The target is a YozE family protein from Savagea, possibly a single domain of it.

Target sequence: MIRTFYEYVMTYRGEQQRSEEGAFAEAAFRDPSFPKQSTSFEELSRYVEETEIEGLEAAVFDDLYQKYEELHLHERPILPLQYEE

Starting nanobody binder, numbered sequentially along the chain: QVKLEESGGGSVQTGGSLRLTCAASGRTGIIGIVGWFRQAPGKEREFVSGIDWRGDNTGYADSVKGRFTISRDNAKNTVDLQMNSLKPEDTAIYYCAAMTELLLIIRRSDFEYWGQGTQVTVSS

The two are predicted to dock like this:
């Protein structure tokens, strides 16, 4: 099952003091209208750009979504991991 | 900042089983792959098994294939290594390690975060 962007972002909670990603996560957590079911860059980026909620910064969103896409959305072949020295 | 803690080590006789657990905490959202390594006295640290954080892809060293099984539980942020049919040559300190990229070809230098290790001793 594909993890939603909101579910991914929630793993950053508790880091507010030391990271922009933590601050984004807390802002998303407090926002009852955040699109919690979405995986879509277009839907999520539009929401962040149109909202005036403090902490939901577009640049931080871009960084979080890039990592989310890399870890959770990219297609990967189902192949053995190969270890090289 | 990712913290890894191993548990489940101990002593068993040849043919026995042990289950190791690696618990991840901190900034776990950046983890791409978790691996198990081991180091026997007088030897270099060697790869044992790896799993991607989604659980789709696994890898095993030839020496443990068919005997060890790696699995994970994202809800608990844990990775387990079930070790069956243990042999004296499996005696080592076992380390959990994590890297932040999802690759299909991995190297020891890709693993940025390391646990403190847990001792596994297999007697004759």
């Amino acid at each position: 099952m594909i993890r939603t962007f909101y579910e991914y972002v929630m793993t950053y909670r508790g880091e507010q003091q030391r990271s922009e990603e933590g601050a984004f996560a807390e802002a998303a957590f407090r926002d009852p209208s955040f699109p919690k079911q979405s995986t879509s860059f277009e839907e999520l980026s539009r929401y962040v750009e149109e909202t005036e909620i403090e902490g939901l910064e577009a640049a931080v969103f871009d960084d979080l979504y890039q990592k989310y896409e890399e870890l959770h959305l990219h297609e990967r072949p189902i192949l053995p991991l190969q270890y090289e020295e | 900042q990712v913290k890894l803690e191993e548990s489940g080590g101990g002593s068993v006789q040849t043919g026995g089983s042990l289950r190791l657990t690696c618990a991840a905490s901190g900034r776990t959202g950046i983890i791409g792959i978790v691996g198990w390594f081991r180091q026997a006295p007088g030897k270099e640290r060697e790869f044992v098994s790896g799993i991607d954080w989604r659980g789709d892809n696994t890898g095993y060293a030839d020496s443990v294939k068919g005997r060890f099984t790696i699995s994970r539980d994202n809800a608990k942020n844990t990775v387990d290594l079930q070790m069956n049919s243990l042999k004296p040559e499996d005696t080592a300190i076992y380390y959990c390690a994590a890297m932040t990229e999802l690759l299909l070809i991995i190297r020891r230098s890709d693993f940025e975060y390391w646990g403190q290790g847990t001792q596994v001793t297999v007697s004759s």

All structures and outcomes here come from comparing predicted complexes, not from measurements.

The modeled complex suggests that I30L/L102I/I106R greatly loosens binding versus the starting design, the initial reference. In the binder's CDR3, Leu102 originally packs against target Leu71 and Arg76, and Ile106 rests on target Tyr83; Ile30 in CDR1 is peripheral. The variant has no reliable pose, so a poor fit for charge at 106 is only one possible cause.

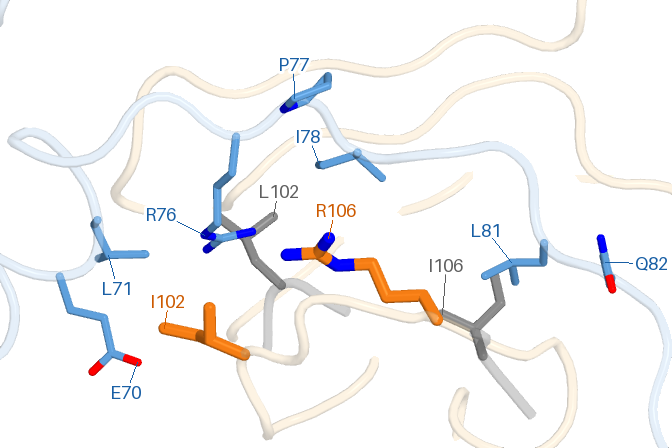
I106R and L102I near target Leu71, Arg76 and Leu81, with old side chains gray, new ones orange and target residues blue. In every panel, a dashed line is a polar contact in that particular model; a bond that most other predictions lack is treated as absent in the text.

With R27D/E101F/L102E, the binder is expected to bind far less tightly. Its CDR1 Arg27 normally forms salt bridges with target Glu15 and Glu21, which aspartate would likely repel. The change also puts charge at the packing position 102, while binder Glu101 has little contact to lose. No dependable complex emerges.

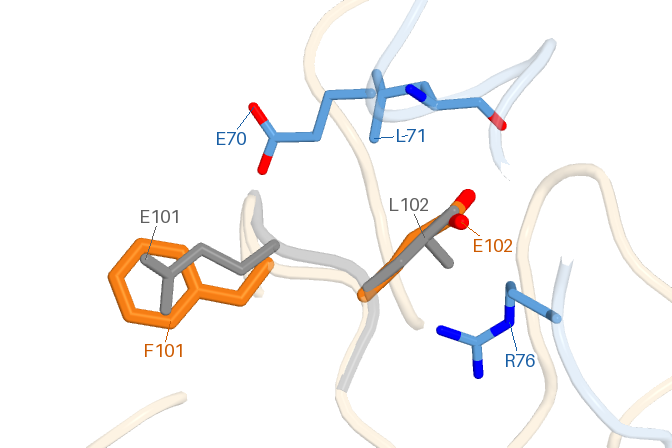
L102E and E101F, overlaid on the reference pose near target Glu70, Leu71 and Arg76.

Relative to the reference, R54Y/G59A/L102F is predicted to bind worse. In the binder's CDR2, Tyr54 trades arginine's hydrogen bond to the target His74 backbone for packing on Ile2 and His72, and Ala59 packs on target Leu81. Binder Phe102 reaches Leu81 too, but loses Leu71 and the backbone bond to Arg76. The new packing apparently does not repay these losses.

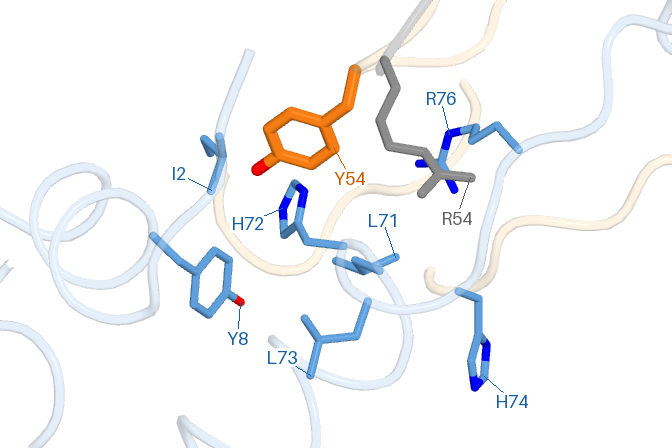
R54Y near target Ile2, His72, His74 and Arg76.

With G29Y/T100S/L102F applied, predicted binding is reduced. In the reference, binder Gly29 and Thr100 hydrogen-bond through their backbones to target Tyr8 and Lys67, respectively. A ring at 29 or 102 may crowd the interface, but the modeled pose is too uncertain to tell.

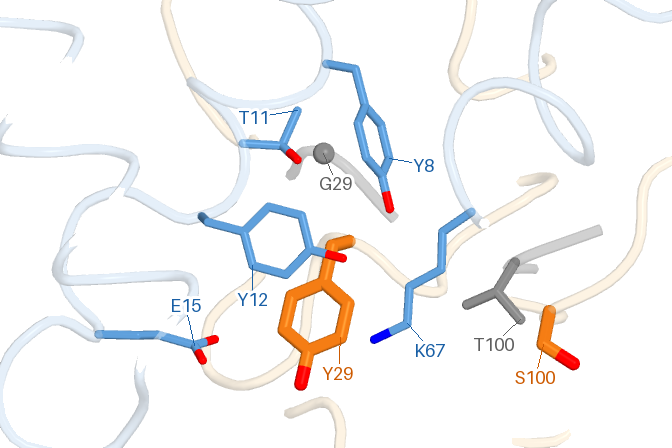
G29Y and T100S near target Tyr8, Tyr12 and Lys67.

For D56L/I106L/R107I, predicted affinity improves, and this variant becomes the reference. Binder Leu106 keeps isoleucine's backbone pairing with target Gln82 and Glu84 and its packing on Tyr83, and adds packing on Leu81. Binder Ile107 still lies against Glu84, without arginine's salt bridge, while position 56 only grazes target Ile78 as before. Better nonpolar fit may explain the gain, though binder Arg27 also picks up a hydrogen bond to target Ser19.

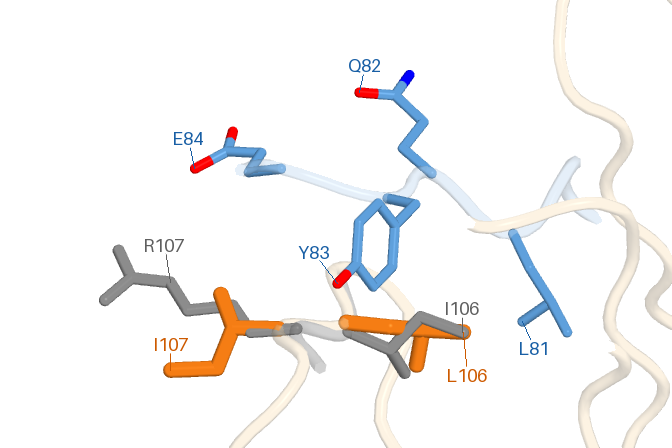
I106L and R107I along target Leu81, Gln82, Tyr83 and Glu84.

Modeling suggests that R54E/L103E/I107R loosens binding sharply. Binder Arg107 restores the salt bridge to target Glu84, and binder Glu54 hydrogen-bonds to target His72 instead of His74. However, binder positions 102 and 103 both lose their backbone bonds to target Arg76, and binder Arg27 loses Tyr12 and Ser19. Those wider losses may outweigh the regained charge pair.

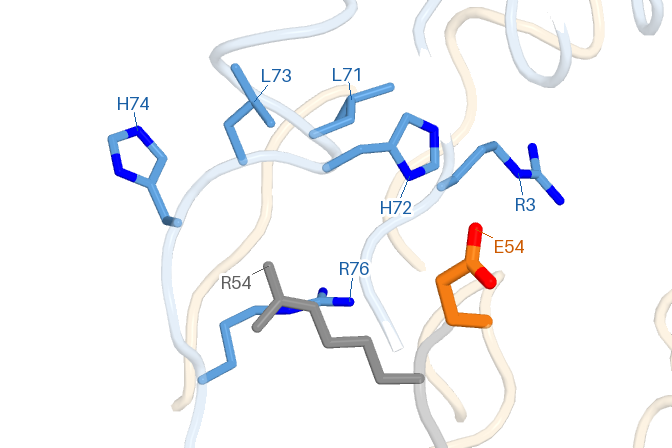
R54E near target Arg3, His72, His74 and Arg76.

With G29P/I31F/D52S, the binder is expected to bind much more weakly. Serine cannot reproduce the salt bridge from binder Asp52 to target Arg76. Binder Gly29 and Ile31 touch the target only lightly, but proline and a bulky ring could distort CDR1. No credible pose is available to distinguish these explanations.

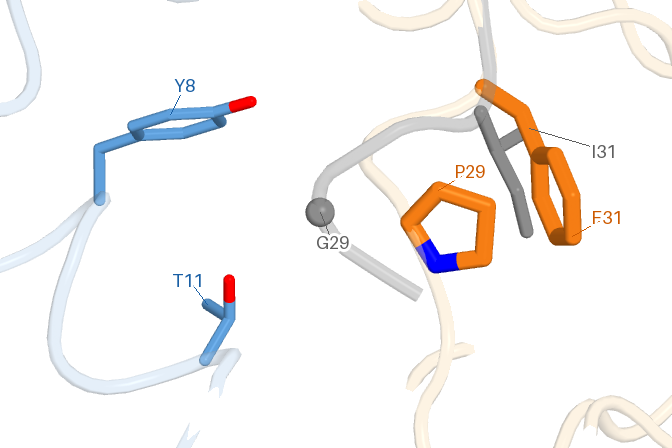
G29P and I31F, overlaid on the reference pose near target Tyr8 and Thr11.

R27E/G32E/L102G is predicted to bind far worse than the reference, and cannot be placed with confidence. An acid again replaces binder Arg27 beside target Glu15 and Glu21, and glycine removes the side chain at 102 that covers target Leu71 and Arg76. Binder Gly32, at the edge of Leu71, also gains charge and bulk.

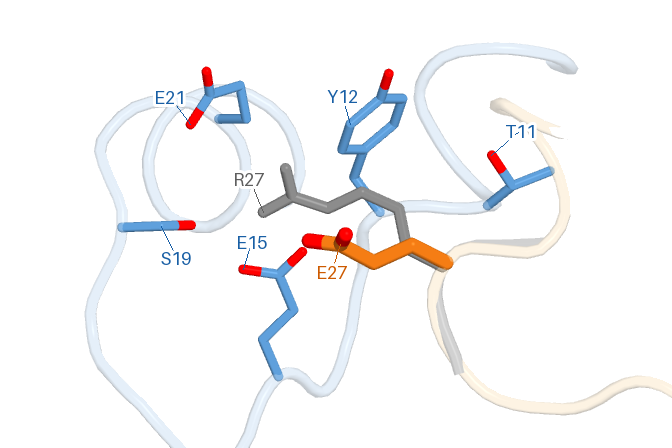
R27E, overlaid on the reference pose near target Tyr12, Glu15, Ser19 and Glu21.

With L102I/L103P/L106R applied, computed binding is much reduced. Binder Leu103 makes a backbone hydrogen bond to target Arg76, which proline, rigid and lacking an amide hydrogen, could disrupt. Arginine at 106 would bring charge to target Leu81 and Tyr83, and isoleucine reshapes position 102. The complex is too uncertain to check these ideas.

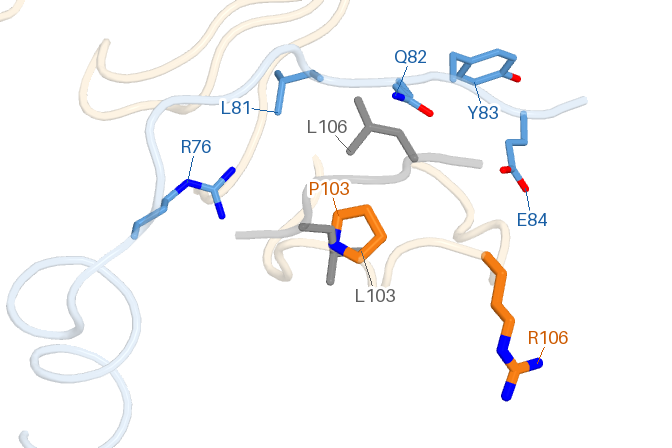
L106R and L103P, overlaid on the reference pose near target Arg76, Leu81 and Tyr83.

For T58A/L103V/L104I, predicted affinity falls. Binder positions 58 and 104 keep their backbone pairing with target Leu81 and Gln82, respectively. But Ile104 loses leucine's packing on target Arg76, Pro77 and Leu79, and Val103 loses the backbone bond to Arg76. Side chains that branch close to the backbone may fit poorly at these two positions.

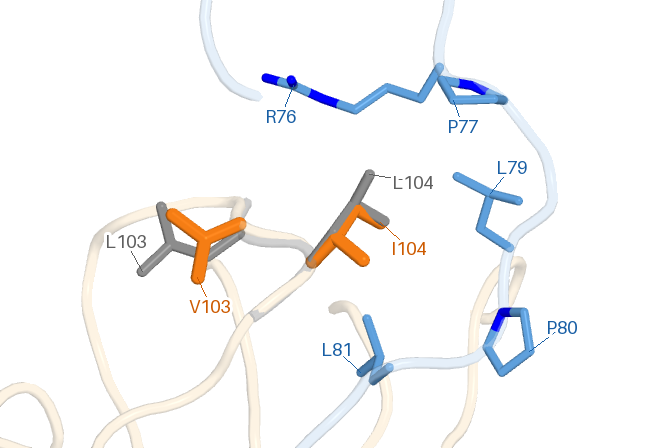
L104I and L103V beside target Arg76, Pro77, Leu79 and Leu81.

The modeled complex suggests that N57T/E101S/R108L loosens binding. Binder Asn57 hydrogen-bonds to the backbone of target Pro77 and Leu79 and packs on Ile78 and Leu81, whereas the shorter threonine scarcely reaches this loop. That loss plausibly outweighs removing binder Glu101's charge from beside target Glu70. Binder Leu108 keeps the backbone bond to target Tyr83.

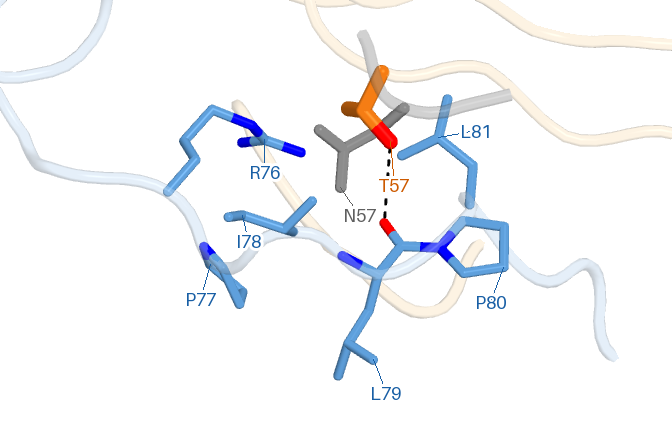
N57T beside target Pro77, Ile78, Leu79 and Leu81.

With G29N/G59W/I105R, the binder is expected to bind far less tightly. Binder Ile105 packs on target Glu84, so arginine might seem a natural partner, yet no trustworthy pose results. Both binder glycines make only glancing contact and may lack room for side chains; the contacts do not settle the cause.

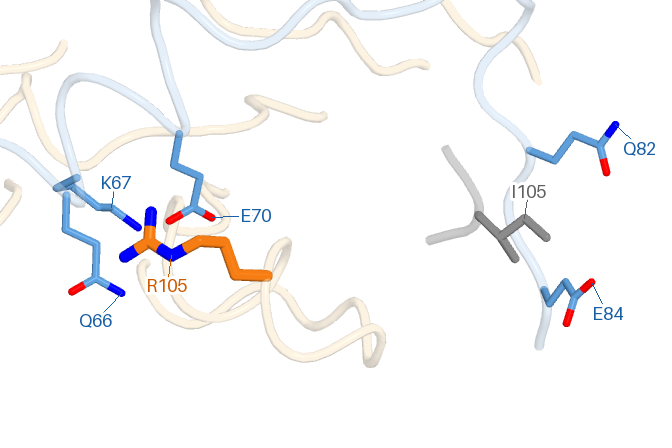
I105R, overlaid on the reference pose near target Lys67, Glu70 and Glu84.

Relative to the reference, L103V/L104P/R108I is predicted to bind much worse. Binder Val103 again lacks the bond to target Arg76, and Pro104 keeps its backbone pairing with target Gln82 but loses the packing around Pro77 and Leu79. Binder Ile108 swaps a backbone bond to target Tyr83 for packing. Binder Arg27 also loses its salt bridge to target Glu15, suggesting that the disturbance spreads.

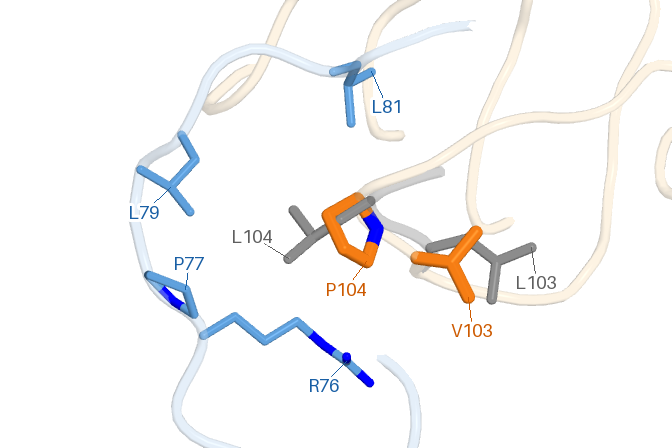
L104P and L103V beside target Arg76, Pro77 and Leu79.

With R54E/L56D/L103E applied, predicted binding is enhanced, making this the new reference. Binder Glu54 gives up the His74 bond but forms a salt bridge with target Arg3 and hydrogen-bonds to His72. The restored binder Asp56 packs on target Ile78, and Glu103 keeps the backbone bond to Arg76, although Leu102 loses its own. Acids plausibly suit the target's Arg3 and Arg76. Yet the same glutamates fared badly alongside Leu56 and Arg107, so any benefit seems to depend on context.

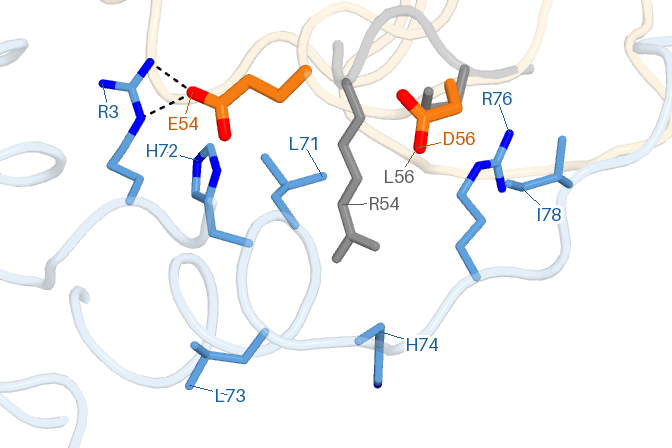
R54E and L56D near target Arg3, His72, Arg76 and Ile78.

For D52Y/L102H/E103F, predicted affinity drops steeply. All of these binder positions contact target Arg76 in the reference: Asp52 by a salt bridge, Leu102 by packing and Glu103 through its backbone. The rings remove negative charge and may crowd the arginine, though no reliable pose shows this.

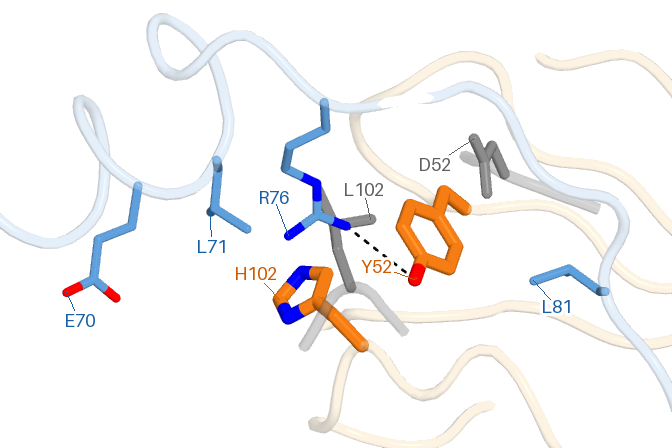
L102H and D52Y near target Leu71, Arg76 and Leu81.

Modeling suggests that R27K/T100V/E103R greatly loosens binding and leaves the pose unresolved. Lysine keeps binder Arg27's charge but may not span target Glu15, Ser19 and Glu21 as arginine does. Valine removes binder Thr100's hydroxyl near target Lys67, and binder Arg103 could repel target Arg76.

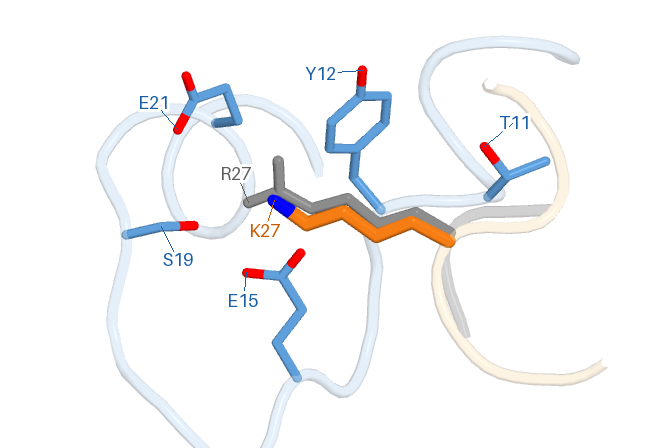
R27K, overlaid on the reference pose near target Glu15, Ser19 and Glu21.

With L104Y/L106W/R108N, the binder is expected to bind far more weakly. Its Leu104 and Leu106 pack on target Leu79, Leu81 and Tyr83, and its Arg108 backbone bonds to Tyr83. Large rings may prevent the close backbone pairing along this stretch, but no convincing pose forms.

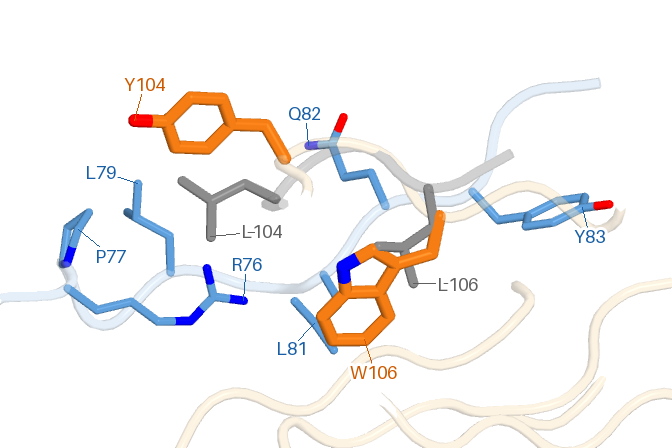
L106W and L104Y, overlaid on the reference pose near target Leu79, Leu81 and Tyr83.

The best design carries R54E/L103E/I106L/R107I and is predicted, with a confident interface, to bind far better than the start: QVKLEESGGGSVQTGGSLRLTCAASGRTGIIGIVGWFRQAPGKEREFVSGIDWEGDNTGYADSVKGRFTISRDNAKNTVDLQMNSLKPEDTAIYYCAAMTELELILIRSDFEYWGQGTQVTVSS

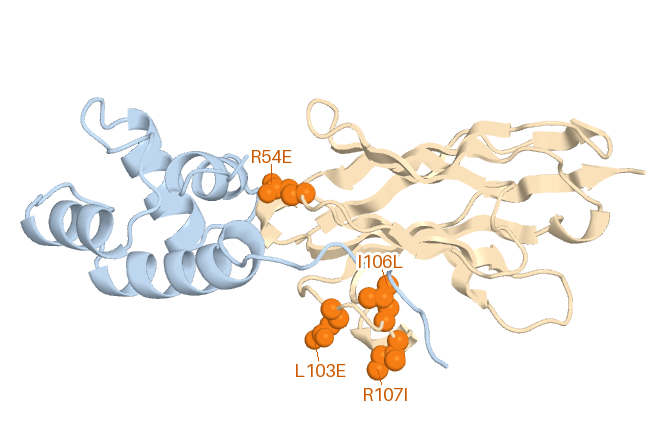
The final complex, with the target pale blue, the binder pale orange and side chains that differ from the start as orange spheres.

The predictions favor a binder that grips the target's C-terminal stretch, Arg76 to Glu84. Binder positions 58, 104 and 106 pair with its backbone, and Asn57 adds hydrogen bonds. Leucines at 102, 104 and 106 and isoleucines at 105 and 107 supply packing, while framework Phe37 and Phe47 meet target Tyr83. The favored charges complement local patches: binder Arg27 faces target Glu15 and Glu21, binder Asp52 faces Arg76, and binder Glu54, in a design with Asp56, Glu103 and Ile107, faces Arg3.

The predictions disfavor replacing binder Arg27, Gly29, Asp52, Asn57 or Leu102, putting proline or valine at 103, and putting rings or charge into the leucine positions at 104 and 106 where these were tried. Because every trial combines changes, these preferences are inferences rather than isolated effects.